User: The target is a dinitrogenase iron-molybdenum cofactor biosynthesis domain-containing protein from the TACK group.

Target sequence: MPIRVAVATDDGKSLYDKLFHSAKFFAIYDILGKSPTKVEMRVNTRRESKSAASVLEILRDCEVLIAKRFDSKLKELVEARGIITVETTKDDVESAVLEVAENISRLSE

Starting nanobody, numbered sequentially along the chain: QLQLVESGGGLVQAGGSMRLSCAASRNIEGDTIGWHRQAPGKQRELVAKISLKMLYYADSVKGRFTISRDNTKNTVYLQMNSLKVEDTAVYYCAASNPAYGEVYWGQGTQVTVSS

Predicted starting complex, target first:
């Protein structure tokens, strides 16, 4: 079963440089084994919301969230559900996703 | 409803080991189970996660902590080795379904690591 990942971005190629929830888009990847595959770009319809947590309504299927920064309350809320937040130093989306893919441990089959 | 009960906490010297248990009131094989900790004055943080798909460890505990489960006992464990003073915290287990269902928490168990 693939692990679904969301990356905050304004263009699908570069990491968004501010808080995860305020990006224009989320680039969605599925990781199977150590191999990421791009699935889609999602428009952040919650970008203007006063609640950072409202982004979860469009990311219900994601298990890993990747950004340069997270709002601390959002981080707490998603982590309570076991969603992993990754604060990356990478500048491009594919490098950040690959870094996560290399670091994920899967249960043996 | 799901009830979670943590046990196994206490006082331990730095470098020591401790095993925490989280006993669930029903089968939790399909749930995402996380161990979290909250040190005094700090935000609660996820330190380890187990689900059907994956294991996760925070960088601060990777290589020292091991999460595991025994589905026949509806219990999740956190083995903590090479303990450090900064591991001192209240440890909580949490369970949720994979579709953003309700999150259920245990009461917490204190772990105190002395130098």
């Amino acid at each position: 079963m693939p692990i679904r990942v969301a990356v905050a971005t304004d263009d699908g190629k570069s990491l968004y440089d501010k808080l995860f929830h305020s990006a224009k888009f989320f680039a969605i990847y599925d990781i199977l084994g150590k191999s990421p595959t791009k699935v889609e770009m999602r428009v952040n319809t919650r970008r203007e919301s006063k609640s950072a947590a409202s982004v979860l309504e469009i990311l219900r299927d994601c298990e890993v969230l990747i950004a340069k920064r997270f709002d601390s309350k959002l981080k707490e809320l998603v982590e309570a559900r076991g969603i992993i937040t990754v604060e990356t130093t990478k500048d491009d989306v594919e490098s950040a996703v690959l870094e996560v893919a290399e670091n994920i441990s899967r249960l043996s089959e | 409803q799901l009830q979670l009960v943590e046990s196994g906490g206490g006082l331990v010297q730095a470098g020591g080991s401790m095993r925490l248990s989280c006993a669930a009131s029903r089968n939790i094989e399909g749930d995402t189970i996380g161990w979290h900790r909250q040190a005094p004055g700090k935000q609660r943080e996820l330190v380890a996660k187990i689900s059907l798909k994956m294991l996760y460890y925070a960088d601060s505990v990777k290589g020292r902590f091991t999460i595991s489960r025994d589905n026949t006992k509806n219990t999740v464990y956190l083995q903590m080795n090479s303990l450090k003073v900064e591991d001192t915290a209240v440890y909580y287990c949490a369970a949720s379904n994979p579709a953003y269902g309700e999150v259920y928490w245990g009461q917490g168990t204190q772990v105190t690591v002395s130098s």

Advisor: All structures and outcomes here are computed predictions, not measurements.

User: What does M54E, in the binder's CDR2, do?

Advisor: Predicted binding is greatly reduced. M54 rests against the target's strand residue I3, whereas the glutamate variant cannot be placed with confidence. A charge is probably a poor partner for that hydrocarbon side chain. The starting design remains the incumbent, the best so far.

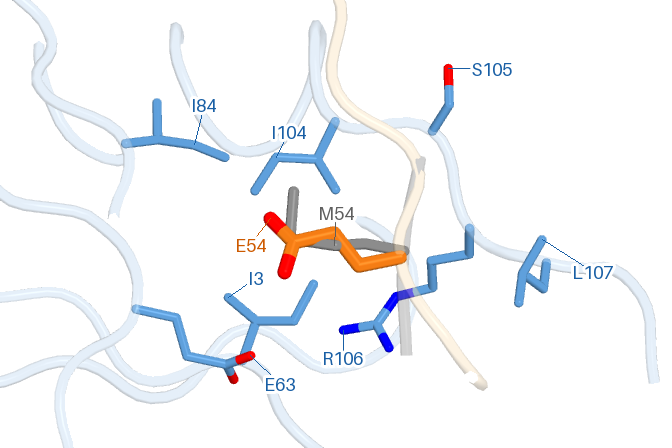
M54E overlaid on the earlier pose near target I3, I84 and I104, with the old side chain gray, the new one orange and target residues blue. Each close-up shows one of several predicted models, with close polar atoms joined by dashes; the description keeps to bonds found in a majority of the models.

User: And V103T, in CDR3?

Advisor: It reduces predicted binding. V103 lies against A80 and R81 on a target helix, and with threonine no reliable pose emerges. The two side chains are nearly the same shape, so the likely cost is exchanging a methyl group for a polar hydroxyl.

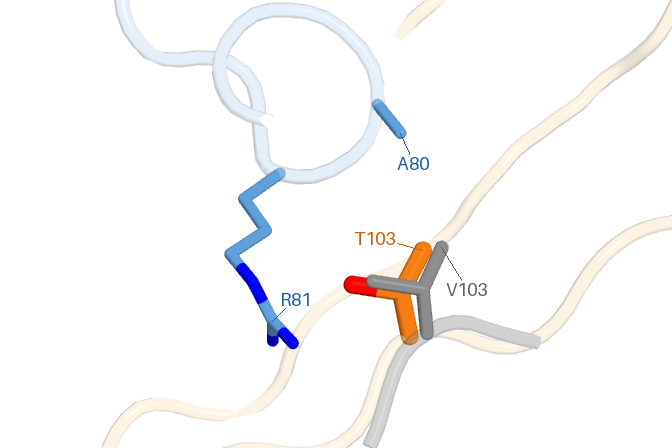
V103T superimposed on the earlier pose, beside target A80 and R81.

User: How does T32H in CDR1 fare?

Advisor: Predicted binding is improved, and this variant becomes the incumbent. T32 only grazes target R81 and G82; histidine grazes those and E63. Elsewhere, binder I50 gains contact with target L107. The larger ring may subtly reseat the binder, though its own light contacts hardly explain the gain.

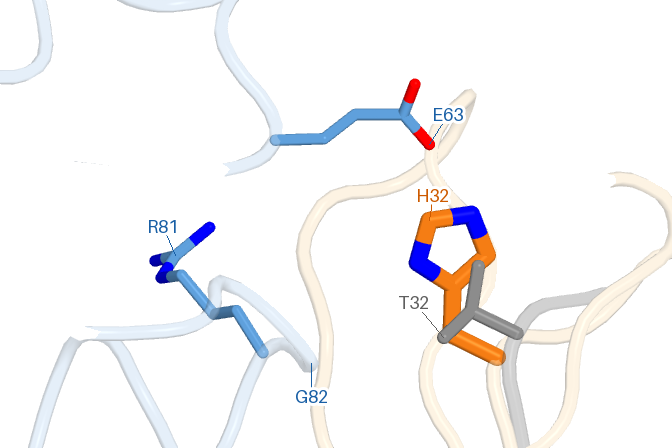
T32H with target E63, R81 and G82.

User: What about Y56I in CDR2?

Advisor: There is a large reduction in predicted binding. Y56 leans on the target's strand residue I84, and the variant has no dependable pose. Isoleucine is also hydrophobic, which suggests that the reach or flat ring of tyrosine matters here.

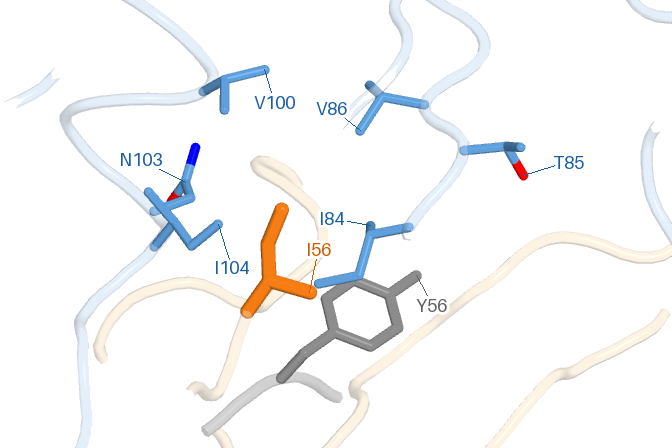
Y56I near target I84, V86 and I104.

User: What happens with K53F, in the same loop?

Advisor: Predicted binding is reduced. Both residues touch target M1 and make a backbone hydrogen bond with L107. Phenylalanine, however, gives up lysine's salt bridge to target E63 and hydrogen bond to the P2 backbone. Losing these with nothing in return is a plausible cause.

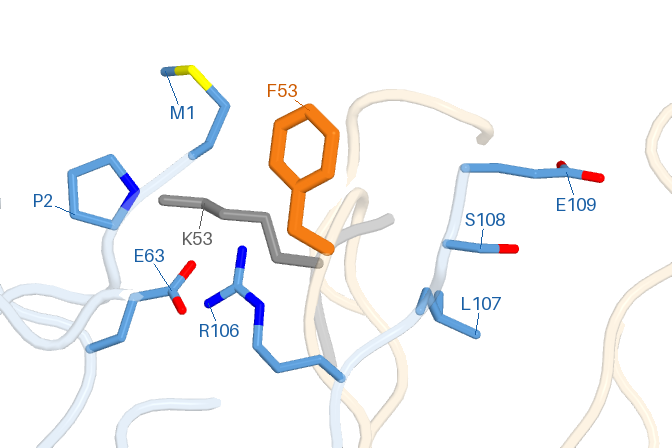
K53F among target M1, P2, E63 and L107.

User: Suppose L55M and Y56E are made together in CDR2?

Advisor: The pair sharply reduces predicted binding. In the incumbent, L55 pairs its backbone with target S105 and touches L107, while Y56 covers target I84. The variant's placement is uncertain. A carboxylate beside I84 could be unfavorable, but neither mutation can be blamed alone.

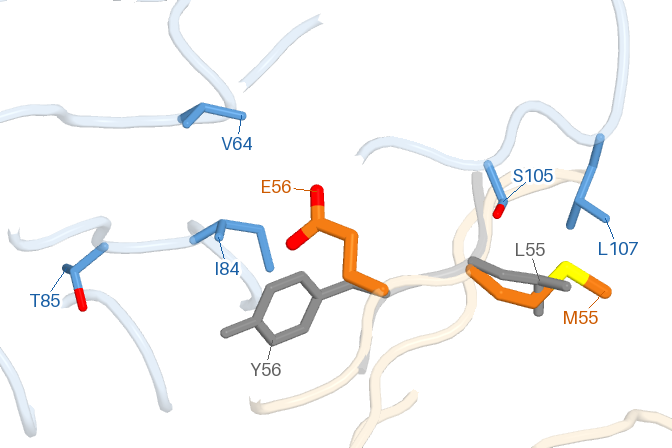
L55M and Y56E laid over the earlier pose, with target I84, S105 and L107.

User: And M54Y with Y56D?

Advisor: Again, predicted binding is greatly reduced, and no convincing pose is found. The incumbent's M54 contacts target I3 and I104, and its Y56 contacts I84. These isoleucines may accommodate neither a rigid ring in place of flexible methionine nor a short acid, though the effects are not separated.

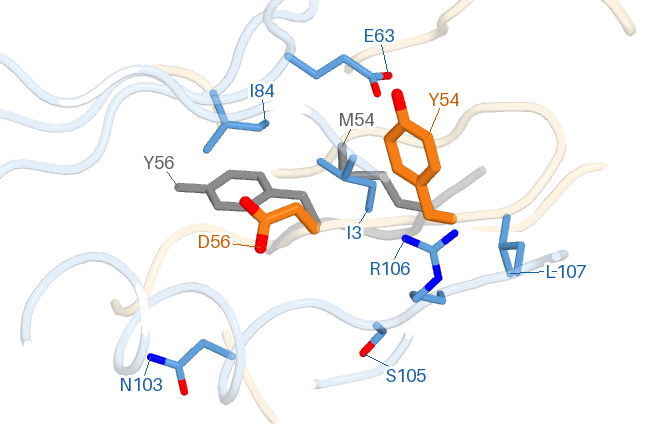
M54Y and Y56D overlaid on the earlier pose, near target I3, E63 and I84.

User: What do the CDR2 mutations L52K and K53W give?

Advisor: Reduced predicted binding. Binder position 52 loses its backbone hydrogen bond to target S108 and only brushes L107. W53 keeps the backbone bond with target L107 and reaches E109, but abandons M1, P2 and E63. Binder Y56 gains contacts, while framework Q43 and L46 lose theirs with target E76 and E79, respectively, suggesting an unfavorable shift of the whole binder.

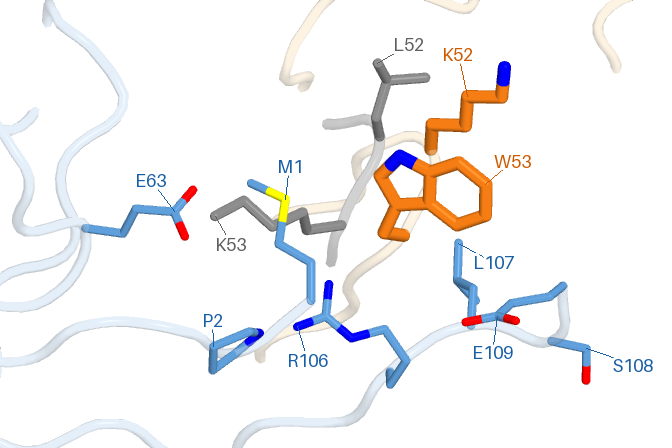
L52K and K53W with target M1, E63, L107, S108 and E109.

User: How about K53V in CDR2 with G101D in CDR3?

Advisor: Together they improve predicted binding, and both join H32 in the incumbent. V53 gives up lysine's bonds to target P2 and E63 but nestles against M1 and I3, keeping the L107 backbone bond. Binder K49 and S51 now engage E63 instead, and M54 reaches target V64, although L46 loses its hydrogen bond to target E79. D101 adds a salt bridge to target R60. Nonpolar packing and charge pairing may both contribute.

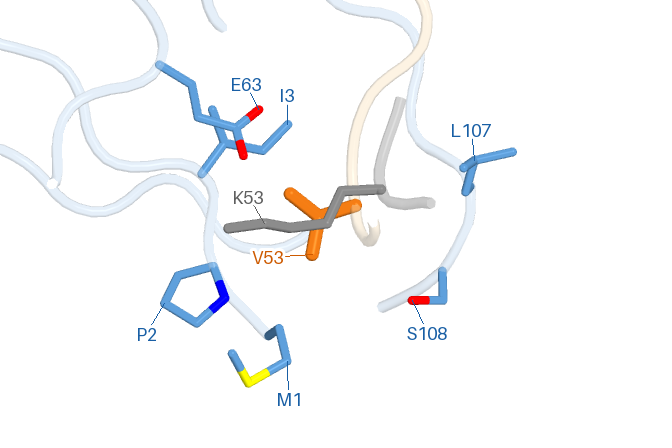
K53V beside target M1, I3, E63 and L107.

User: What if those positions change again, with V53F and D101E?

Advisor: Predicted binding is reduced by a wide margin. F53 retains target M1 but loses I3 and the L107 backbone bond. E101 keeps a backbone bond to target R81 but loses the R60 salt bridge. Binder H36, S51 and M54 also shed contacts. Each mutation preserves chemical character while adding size, so poor fit is the likely problem.

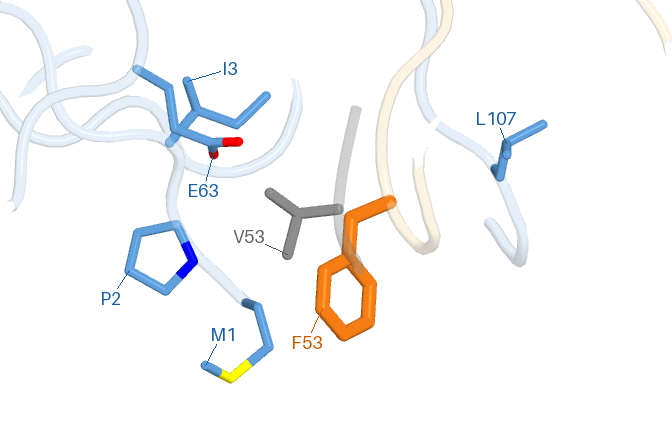
V53F near target M1, I3 and L107.

User: What is the effect of S96Y in CDR3?

Advisor: Predicted binding is improved, so Y96 is carried forward in the incumbent. Like serine, it touches target R81, but its surroundings change. Binder H32 gains a hydrogen bond to the R81 backbone, and D101 trades its backbone bond to R81 for a salt bridge while also packing against target R60. The broad ring may hold R81 where these partners can engage it.

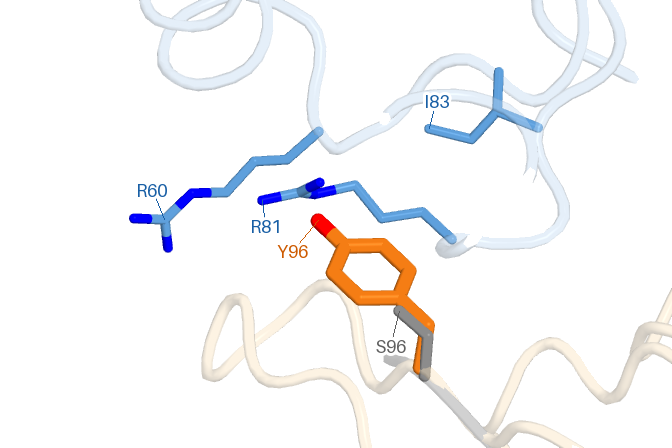
S96Y with target R60, R81 and I83.

User: And P98Y, nearby?

Advisor: This mutation reduces predicted binding. Proline and tyrosine both lie against target R60, so the contacts do not explain the difference. Proline's restricted backbone may help shape CDR3.

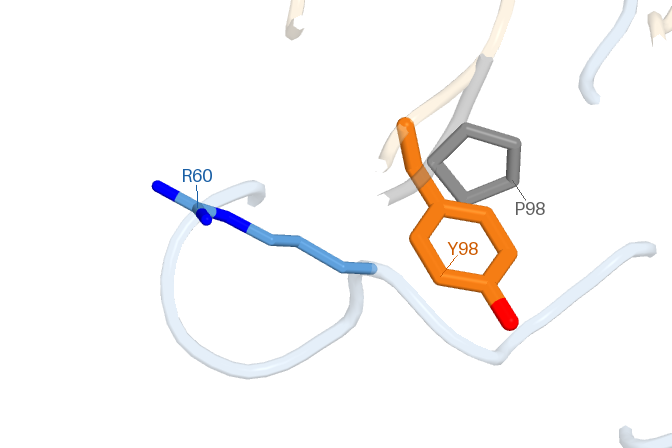
P98Y next to target R60.

User: How does V103I compare?

Advisor: Predicted binding is essentially unchanged, and the incumbent keeps valine. Both side chains contact target A80 and R81. Taken with V103T, this suggests that the position tolerates an extra carbon more readily than a hydroxyl.

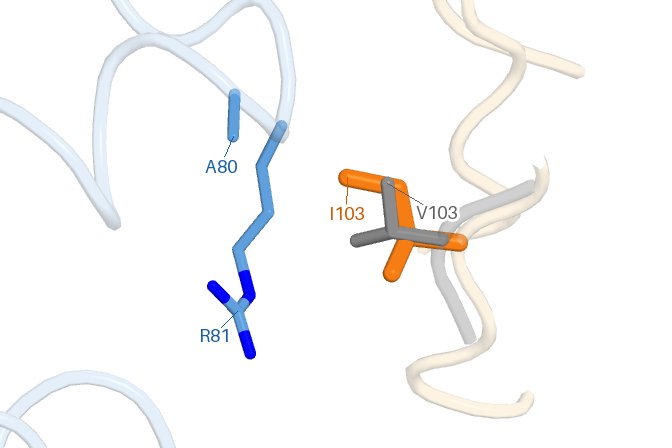
V103I against target A80 and R81.

User: Back in CDR2, what does M54L do?

Advisor: It leaves predicted binding reduced. M54 spans target I3, E63, V64 and I84; leucine keeps I3 and E63 and picks up I104, but misses V64 and I84. The hydrogen bonds from binder H32 to target R81 and binder V53 to target L107 also disappear. Unbranched methionine seems to reach across these strands better than leucine.

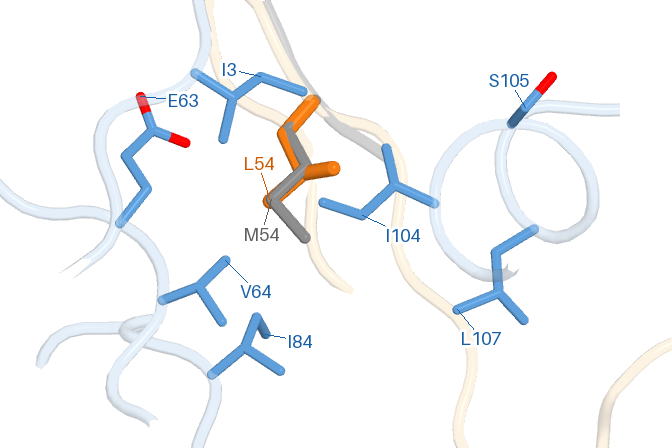
M54L among target I3, E63, V64, I84 and I104.

User: What about V53Y together with Y100R in CDR3?

Advisor: Predicted binding is reduced for this pair. Y53 keeps target M1 and the L107 backbone bond but loses I3, and binder H32 loses its bond to target R81. Binder position 100 only skims target R60 either way. The result fits the other aromatic variants at 53, although placing arginine near R60 could also cost something.

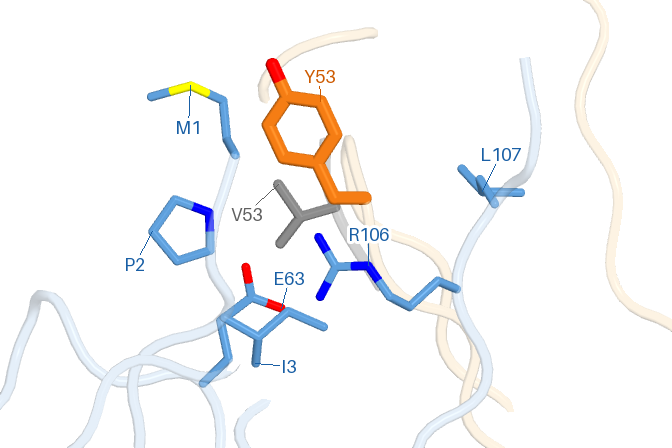
V53Y beside target M1, I3 and L107.

User: And H32T combined with L55I?

Advisor: The combination reduces predicted binding. Back as threonine, binder position 32 touches target G82 but loses E63 and the bond to the R81 backbone. I55 preserves leucine's contacts with target S105 and L107, and binder V53 gains contact with E63. Given the earlier T32H result, losing histidine is a likely contributor, but L55I is not tested alone.

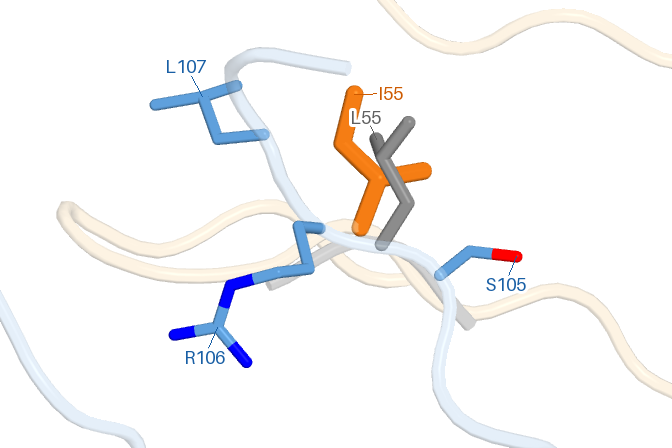
L55I with target S105, R106 and L107.

User: What comes of V53T with M54L?

Advisor: Predicted binding is greatly reduced. T53 gains a hydrogen bond to target E63 but loses I3. L54 again misses target V64 and I84, and binder H32 loses its bond to R81. Because M54L alone costs less, threonine appears to add to the damage, perhaps because its new bond does not repay the lost nonpolar contact.

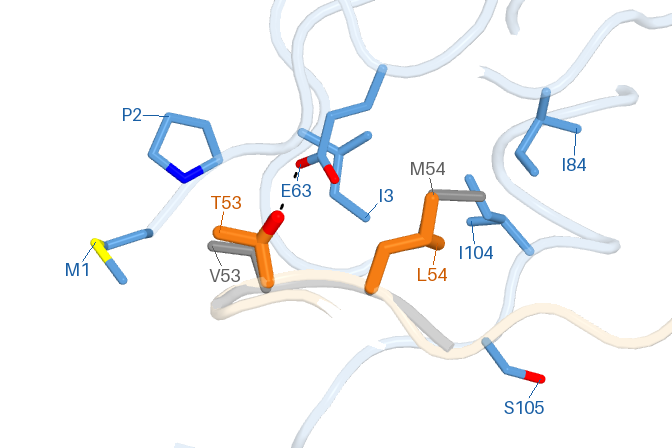
V53T and M54L near target M1, I3, E63 and I104.

User: Which design ranks best overall?

Advisor: The incumbent carrying T32H, K53V, S96Y and G101D. Its predicted binding is greatly improved over the start, and its interface is modelled with confidence.

Its sequence: QLQLVESGGGLVQAGGSMRLSCAASRNIEGDHIGWHRQAPGKQRELVAKISLVMLYYADSVKGRFTISRDNTKNTVYLQMNSLKVEDTAVYYCAAYNPAYDEVYWGQGTQVTVSS

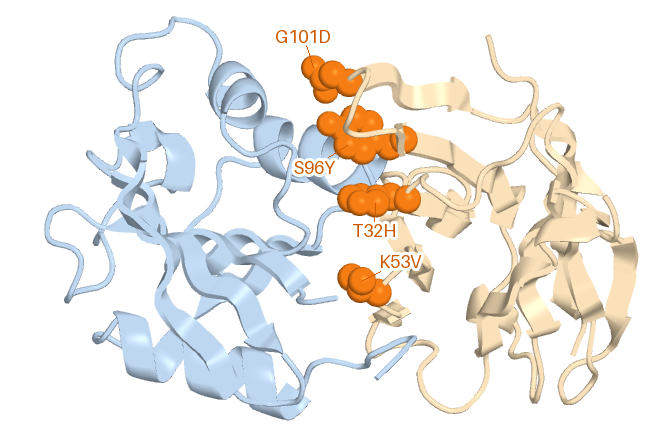
The whole final complex, with the target pale blue, the binder pale orange and side chains that differ from the start as orange spheres.

User: What does this target want from a binder?

Advisor: In CDR2, the predictions favor nonpolar side chains of particular shapes: compact V53 against target M1 and I3, flexible M54 across I3, V64 and I84, and aromatic Y56 on I84. The backbones of binder V53 and L55 pair with target L107 and S105, while binder K49 and S51 supply polar partners for E63.

Around the target's R60, A80 and R81, they favor a short acid at binder position 101 to bridge both arginines, tyrosine at 96, histidine at 32, proline at 98, and valine or isoleucine at 103.

They disfavor glutamate or leucine at 54, isoleucine at 56, phenylalanine at 53, tyrosine at 98 and threonine at 103. Acids at 56, other aromatics or threonine at 53, and the longer glutamate at 101 also look unfavorable, though that evidence comes only from paired mutations.